Designing an antibody Fv against UPF0235 protein A2103_04590

How can an antibody grip a site that mixes exposed loop backbone, nonpolar side chains and charges of both signs? That is the problem posed by UPF0235 protein A2103_04590, from Gammaproteobacteria. All structures and binding outcomes here are computed, not measured.

Target sequence: MRSDNFYHWEKENLIVQVHAQPRAKRDEIAGVYDHALKVRIKAPPVDGKANDYLCRFLADQFEVPIRQVILKSGEHDRKKRFQIHAPQKLPKEISADDKQNRTR

Starting Fv: VH: QVQLVQSGAEVKKPGSSVKVSCRASGGTFSISAISWVRQAPGQGLEWMGGIIPFFDTAHYAQKFQGRVTITADASTSTAYMELSSLRSEDTAVYYCARGNVSIGGPVRLGLGHLAYWGQGTLVTVSS VL: AIRMTQSPSSVSASVGDRVTITCRASQSIRNKTAWYQQKPGKAPKLLIYSVSNLQSGVPSRFSGSGSGTDFTLTISSLQPEDFATYYCQQRRYNVVTFGPGTKVDIK

Predicted complex (target, then binder):
Amino acid sequence: MRSDNFYHWEKENLIVQVHAQPRAKRDEIAGVYDHALKVRIKAPPVDGKANDYLCRFLADQFEVPIRQVILKSGEHDRKKRFQIHAPQKLPKEISADDKQNRTR
Amino acid sequence: QVQLVQSGAEVKKPGSSVKVSCRASGGTFSISAISWVRQAPGQGLEWMGGIIPFFDTAHYAQKFQGRVTITADASTSTAYMELSSLRSEDTAVYYCARGNVSIGGPVRLGLGHLAYWGQGTLVTVSS
Amino acid sequence: AIRMTQSPSSVSASVGDRVTITCRASQSIRNKTAWYQQKPGKAPKLLIYSVSNLQSGVPSRFSGSGSGTDFTLTISSLQPEDFATYYCQQRRYNVVTFGPGTKVDIK
Repeated sequence: MRSDNFYHWEKENLIVQVHAQPRAKRDEIAGVYDHALKVRIKAPPVDGKANDYLCRFLADQFEVPIRQVILKSGEHDRKKRFQIHAPQKLPKEISADDKQNRTR
Repeated sequence: QVQLVQSGAEVKKPGSSVKVSCRASGGTFSISAISWVRQAPGQGLEWMGGIIPFFDTAHYAQKFQGRVTITADASTSTAYMELSSLRSEDTAVYYCARGNVSIGGPVRLGLGHLAYWGQGTLVTVSS
Repeated sequence: AIRMTQSPSSVSASVGDRVTITCRASQSIRNKTAWYQQKPGKAPKLLIYSVSNLQSGVPSRFSGSGSGTDFTLTISSLQPEDFATYYCQQRRYNVVTFGPGTKVDIK
């Protein structure tokens, strides 16, 4: 993974590293930092609630049902790994034309 | 800019099949989903299905499941809709349509709103 | 499958009238809606997407509103070129459904 190491595709699944920033003034994808997609959320840093909020935000951004967003690792860390099944929309930071990430 | 040009009108007999083509120009074919929508004379719009090139998957309206096949050929930027076992009630204008092409912003892989429409292809089914 | 209804099925109106068309989904479609205009012999034209966003080149007299299951298209001051059939659409869950259409005729 050349430019980013923060995402790759496993068939229809997008695997993405996320750096969560709770207590933000707004929910947003704030670019790529330290090999992760930086995501700001308004939720407080209470693990269970913050993780649920983050899943809902990602589901909305990738336009998938929440059951298609799975936290794979980092439950108690700011740096988290998500699986997103068959995302219908990609943020600008994730390339649809990354052929290296499509050969699985 | 984005244009969708469809194959010409066809006259078919009951029980046969028809394959309508839709050539896309402008924008990126492999990213945008293409839908097929038909309209019988005096009737409303009816979505038949669409293809999502990124996942190489097609989705079909339940009514047409088993009779319609939607495919795409990226090398020619052309989508196809084939409807089999034709009946007189399949007489309609068949449209292809696609969403906006995103450049420099979020990219839509799945089905979206239909911003660009082909000119339509009249298929007449009669004995 | 999500069913879509439209009301009214037709309306007779004069130039300058305010026309309101409603669309109802059988279950929540959130903001996954669009509105189309179609004139006889022509392909449909996208007017509004995602509830209230005006497509490029569409006059500002067209507006959309609503949420969940109930959506509205409004033409604030009907013009001669607005006599057409209008369709709502939902696109949730990779399935597209159109409403049955509303014909706007000259009075």

H: and L: mark the binder's heavy and light chains, and target residues have no prefix. Numbering is sequential along each chain. Initially, CDR-H2 lies against a patch around W9, CDR-H3 hydrogen-bonds to the backbone of Q88 and L90, and basic binder residues meet D60 and E63. Each candidate is built on the running best and compared with it.

Problem: H:I31, in CDR-H1, has no stable contact with the target. What does H:I31N do?

Solution: It underperforms in silico. The asparagine only grazes A96, and the contacts do not explain the loss.

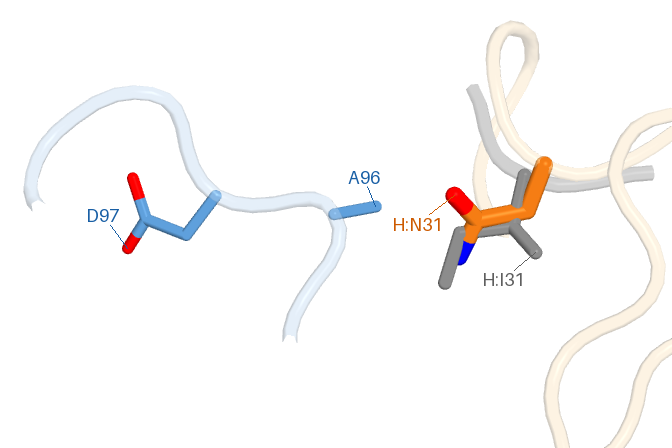
H:I31N near target A96 and D97, with the old side chain gray, the new one orange and target residues blue. Only one of the repeated predictions is pictured each time, with dashes for its possible hydrogen bonds; the text counts only contacts that most of the models share.

Problem: H:T57 brushes E12, H:L109 bonds to the Q88 backbone and rests against L90, and L:N94 hydrogen-bonds to Q88. How do H:T57R, H:L109Q and L:N94L fare together?

Solution: They are predicted to impair binding severely, and the complex cannot be modelled reliably. Making a nonpolar contact polar and removing a hydrogen-bonding amide could each be costly.

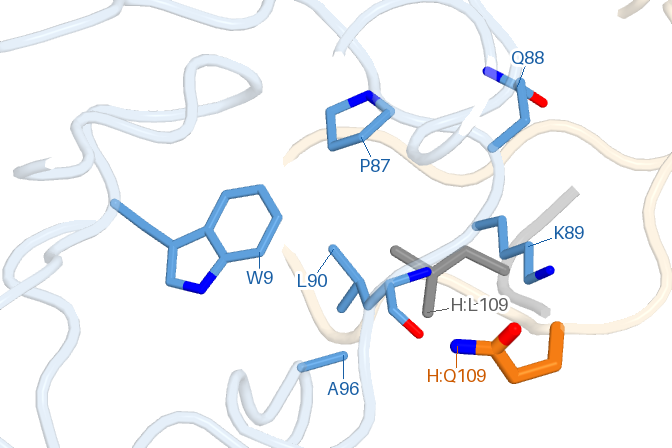
H:L109Q with target Q88, L90 and neighbors.

Problem: In CDR-H3, H:G105 grazes K92, H:P106 skims K89 through K92, and H:G110 bonds to the Q88 backbone. What follows from H:G105W, H:P106G and H:G110S?

Solution: The candidate underperforms badly in silico, with no trustworthy placement. Moving glycines and removing proline changes which backbone shapes are accessible, so the loop may be distorted.

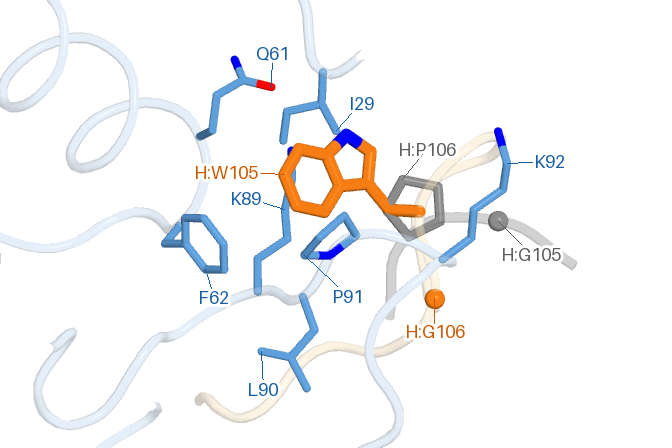
H:P106G and H:G105W with target K89 through K92 and neighbors.

Problem: H:G104 lightly touches K92. What is the effect of H:G104K?

Solution: Predicted binding is essentially unchanged, and the glycine stays. The lysine makes no lasting contact, so it probably sits in solvent.

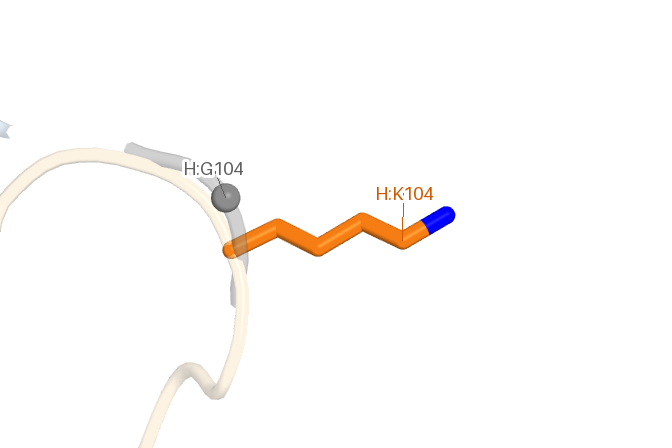
H:G104K, with no target residue close enough to draw.

Problem: H:I52 brushes Q88, H:R108 forms a salt bridge with E63 while lying near the like-charged K89, and L:R30 pairs with D60. What happens with H:I52V, H:R108K and L:R30Y?

Solution: Together they are predicted to impair binding greatly, leaving the bound arrangement uncertain. Tyrosine cannot supply a positive charge for D60, though the blame cannot be assigned to one substitution.

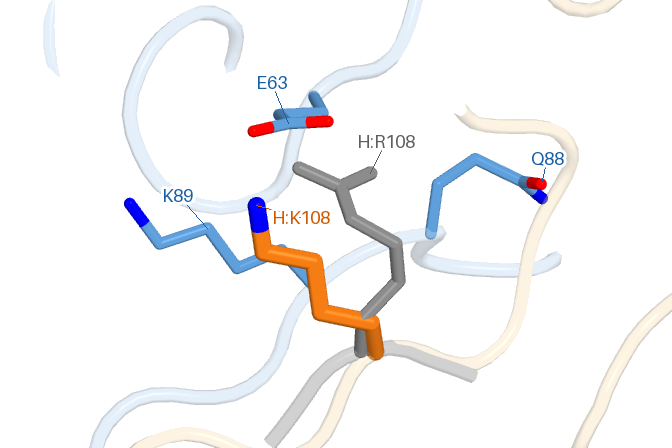
H:R108K with target E63, Q88 and K89.

Problem: H:G105 grazes K92, H:L109 engages Q88 and L90, and H:L111 just reaches Q88. How does a candidate with H:G105R, H:L109A and H:L111I compare?

Solution: It underperforms by a wide margin in silico and gives no dependable complex. Alanine may be too short to cover L90, and arginine adds positive charge near target lysines.

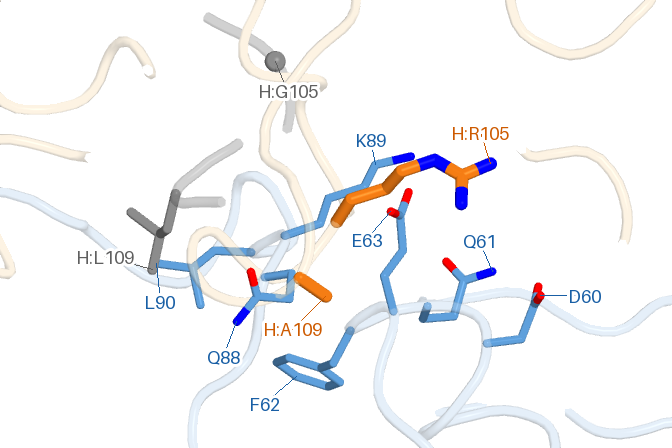
H:L109A and H:G105R laid onto the earlier design's pose, with target Q88, K89, L90 and neighbors.

Problem: What comes of H:G105V and L:R30L, which replace the glycine near K92 and the arginine paired with D60?

Solution: The pair is predicted to impair binding. The valine finds no stable partner and the leucine only brushes D60, although H:L109 now leans against Q88. Losing positive charge beside D60 is a plausible cause, but valine could also constrain the loop.

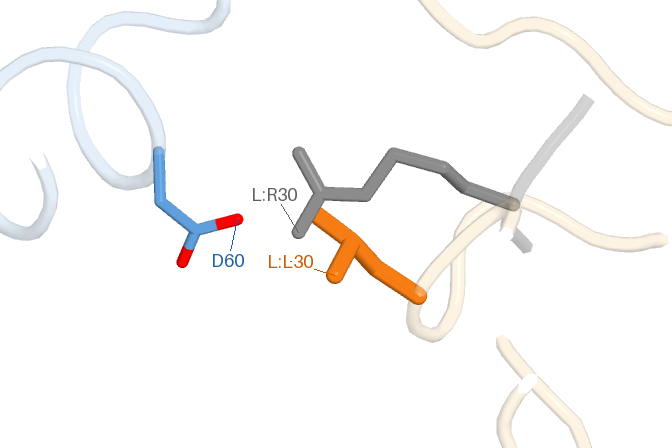
L:R30L beside target D60.

Problem: L:R91, in CDR-L3, forms a salt bridge with E63. What does L:R91K change?

Solution: It performs about equally in silico, so the arginine stays. Lysine keeps the bridge, and L:Y93 gains contact with P65. Either cation appears to serve here.

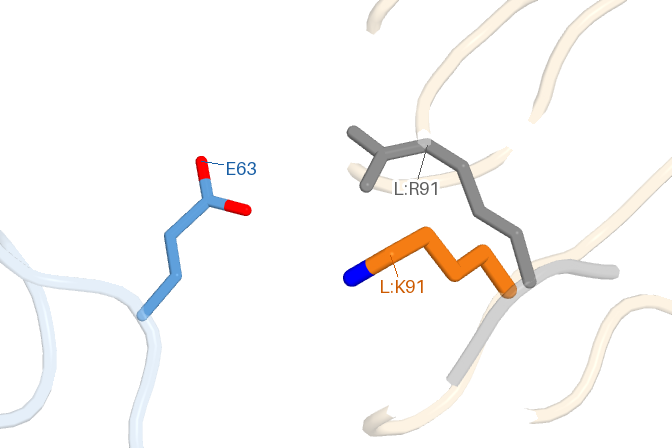
L:R91K beside target E63.

Problem: H:V107 shares a backbone hydrogen bond with L90, and L:R30 pairs with D60. What is the result of H:V107T with L:R30K?

Solution: This candidate outperforms the starting design in silico and becomes the running best. Threonine, branched like valine, keeps the backbone bond. Lysine retains the charge but only grazes D60 in this model, while L:Y93 settles against P65. These contacts do not clearly explain the gain, and neither substitution can claim it alone.

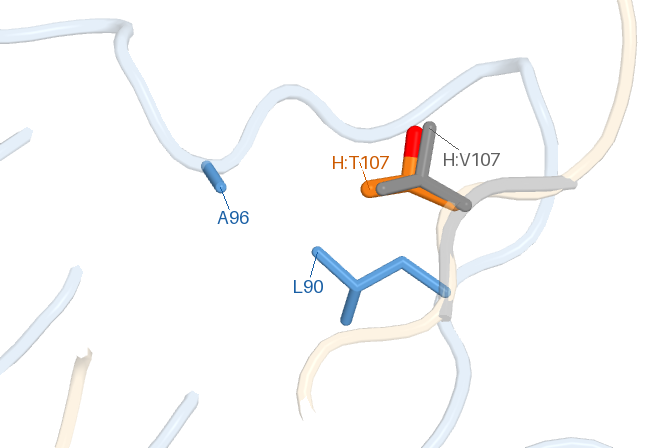
H:V107T with target L90 and A96.

Problem: H:G104 lightly touches K92, and H:G110 bonds to the Q88 backbone. How do H:G104I and H:G110P fare?

Solution: They are predicted to impair binding sharply, and no credible complex emerges. Proline lacks a backbone NH and restricts the chain, making it the likelier culprit, particularly as H:104 tolerates lysine.

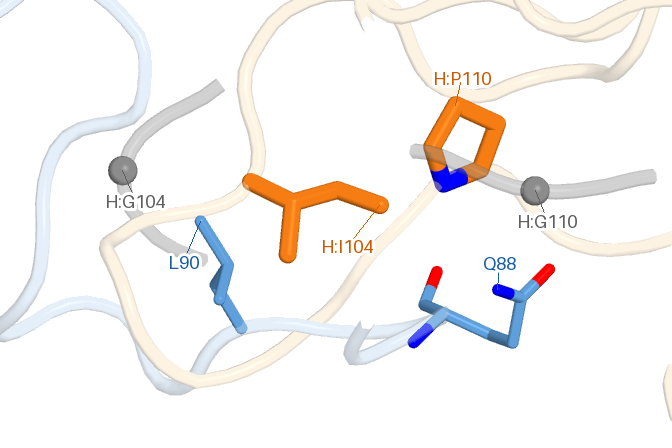
H:G110P and H:G104I laid onto the earlier design's pose, with target Q88 and L90.

Problem: H:F54, in CDR-H2, nestles against W9, A96 and R102. What does adding a hydroxyl through H:F54Y do?

Solution: It underperforms greatly in silico. Yet tyrosine keeps those contacts and adds a hydrogen bond to the A96 backbone, while H:L109 gains contact with Q88. The contacts leave the loss unexplained, though stripping water from the hydroxyl might cost more than its bond repays.

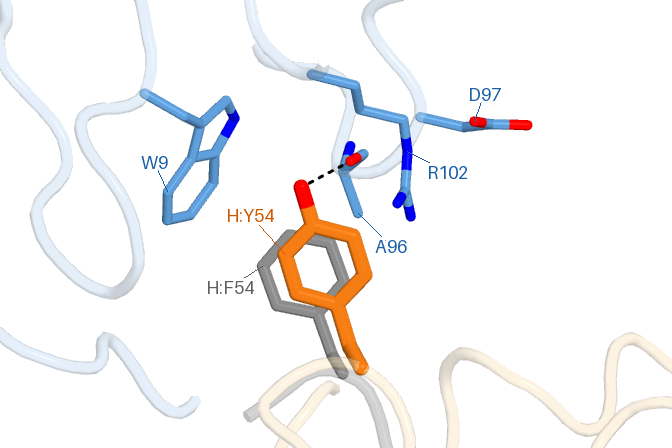
H:F54Y with target W9, A96, D97 and R102.

Problem: H:G110 meets Q88 backbone to backbone. What is the effect of H:G110V alone?

Solution: A large predicted impairment of binding follows, with no reliable bound structure. A branched side chain probably crowds Q88 or disfavors the backbone shape that glycine adopts.

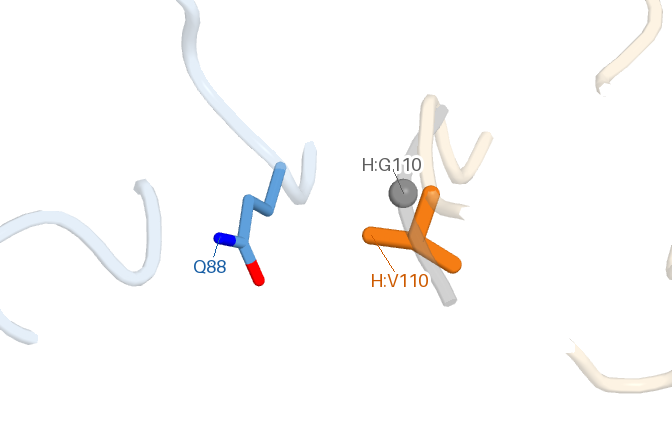
H:G110V beside target Q88.

Problem: What happens when H:G110D puts an acid at that same Q88-bonded position?

Solution: It underperforms in silico. Aspartate lies against Q88 without the backbone bond and brings negative charge near E63. The bridge from L:R91 to E63 disappears, although H:T107 gains contact with L90. Repulsion may contribute, but the valine result suggests a broader need for glycine.

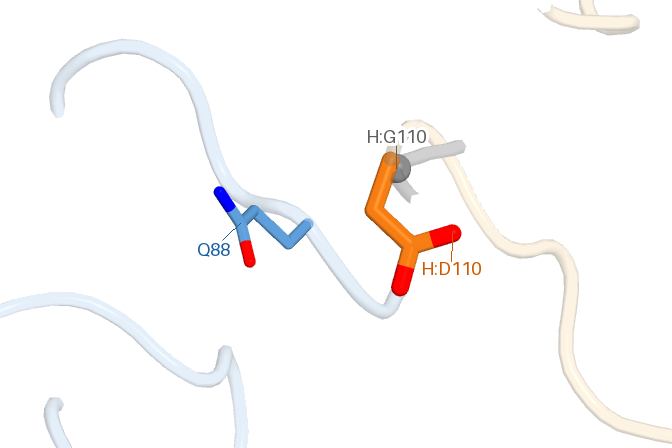
H:G110D beside target Q88.

Problem: In the running best, H:P106 rests against K89. How does H:P106T compare?

Solution: It is predicted to improve binding and is carried forward. Threonine only skims K89 through K92. H:R108 no longer sits close to K89, and L:Y93 leaves P65. Releasing the proline's constraint may let the loop ease that repulsion between positive charges.

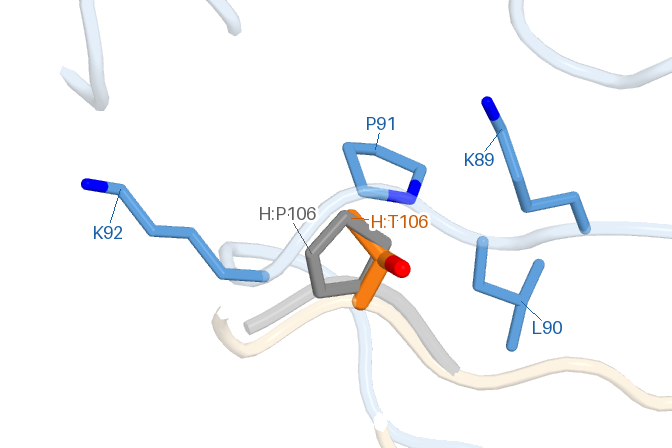
H:P106T with target K89, L90, P91 and K92.

Problem: H:P53 has no stable target contact, H:F55 lies against W9, E12, A86 and P87, and H:R108 pairs with E63. What do H:P53V, H:F55Y and H:R108M do together?

Solution: The combination outperforms the running best in silico and replaces it. Valine stays clear of the target. Tyrosine gives up W9, keeps the other contacts and hydrogen-bonds to the P87 backbone. Methionine trades the salt bridge for packing against K89, while H:T106 and H:T107 settle against K89 and L90 respectively. An uncharged chain may suit the lysine's hydrocarbon stem, but its contribution is not isolated.

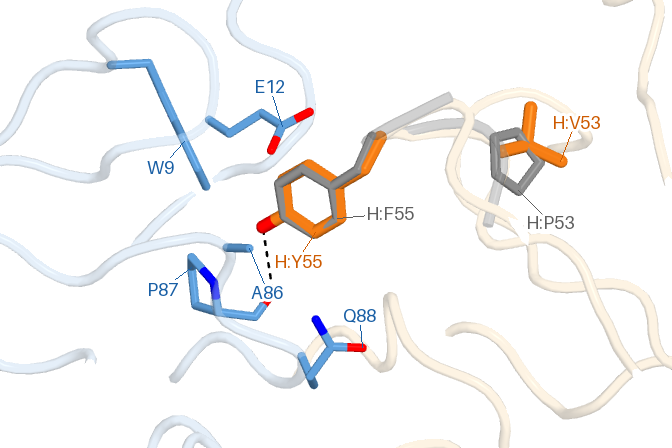
H:F55Y and H:P53V with target W9, E12, A86, P87 and Q88.

Problem: H:Y55 now contacts E12, A86 and P87 and bonds to the P87 backbone. What does the reversal H:Y55F do?

Solution: Predicted binding is about level, and tyrosine is retained. Phenylalanine loses the hydrogen bond but regains W9. The preceding gain therefore probably comes from H:P53V, H:R108M or both.

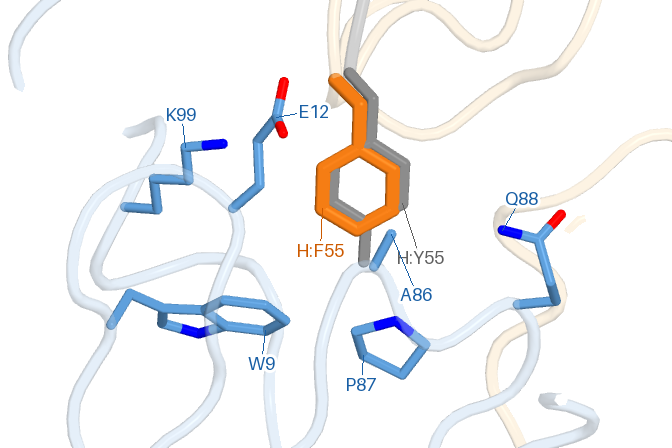
H:Y55F with target W9, E12, A86, P87, Q88 and K99.

Problem: H:Y55 lies against E12, A86 and P87, and H:T106 against K89. How do H:Y55N and H:T106L fare?

Solution: They are predicted to impair binding heavily, and the Fv cannot be placed with confidence. Asparagine probably cannot cover the surface that either aromatic ring does, though leucine may also disturb CDR-H3.

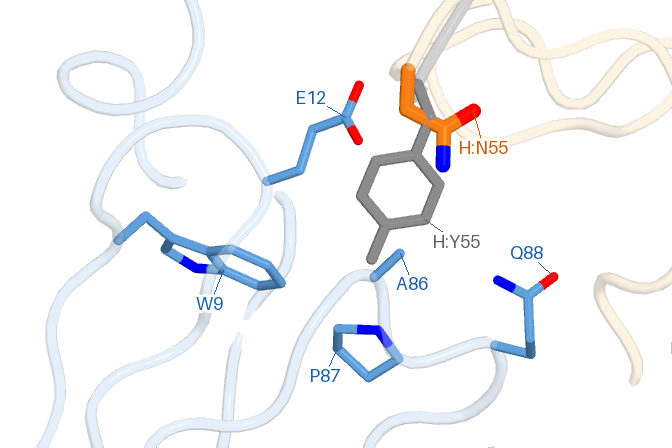
H:Y55N laid onto the earlier design's pose, with target W9, E12, A86, P87 and Q88.

The best design overall carries H:P53V, H:F55Y, H:P106T, H:V107T, H:R108M and L:R30K. It far outperforms the start in silico, and its interface is modelled with confidence.

Final Fv: VH: QVQLVQSGAEVKKPGSSVKVSCRASGGTFSISAISWVRQAPGQGLEWMGGIIVFYDTAHYAQKFQGRVTITADASTSTAYMELSSLRSEDTAVYYCARGNVSIGGTTMLGLGHLAYWGQGTLVTVSS VL: AIRMTQSPSSVSASVGDRVTITCRASQSIKNKTAWYQQKPGKAPKLLIYSVSNLQSGVPSRFSGSGSGTDFTLTISSLQPEDFATYYCQQRRYNVVTFGPGTKVDIK

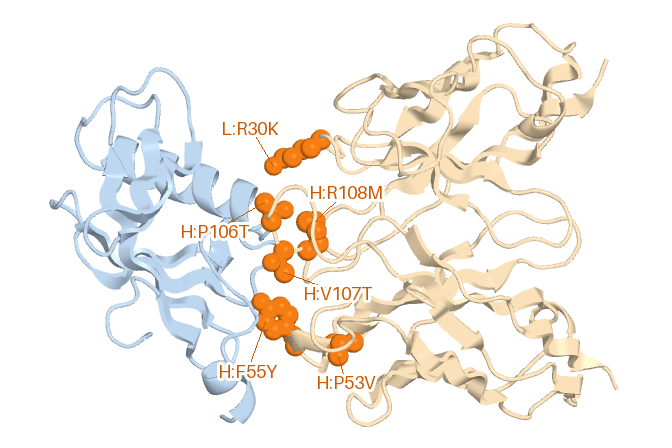
The final complex, with the target pale blue, the binder pale orange and side chains that differ from the start as orange spheres.

The predictions favor a CDR-H3 that pairs its backbone with the target loop, through H:T107 at L90 and through H:L109 and H:G110 at Q88. Glycine is preferred at H:110, where valine and aspartate each lose ground alone. H:L109 covers Q88 and L90, and L:N94 hydrogen-bonds to Q88, though neither is varied in isolation. Beside K89, the favored design uses uncharged H:T106 and H:M108.

In CDR-H2, the predictions favor aromatic rings: phenylalanine at H:54 against W9 and A96, and either phenylalanine or tyrosine at H:55 against E12, A86 and P87. The light chain supplies positive charge, with L:K30 forming a salt bridge to D60 in the final model, and L:K32 and L:R91 bridging to E63. Lysine also serves at L:91.

The changes to avoid, on these predictions, are a side chain at H:110, tyrosine at H:54 and asparagine at H:31. Shrinking H:55, replacing H:L109 and removing the charge at L:30 also look risky, although that evidence comes only from combined substitutions.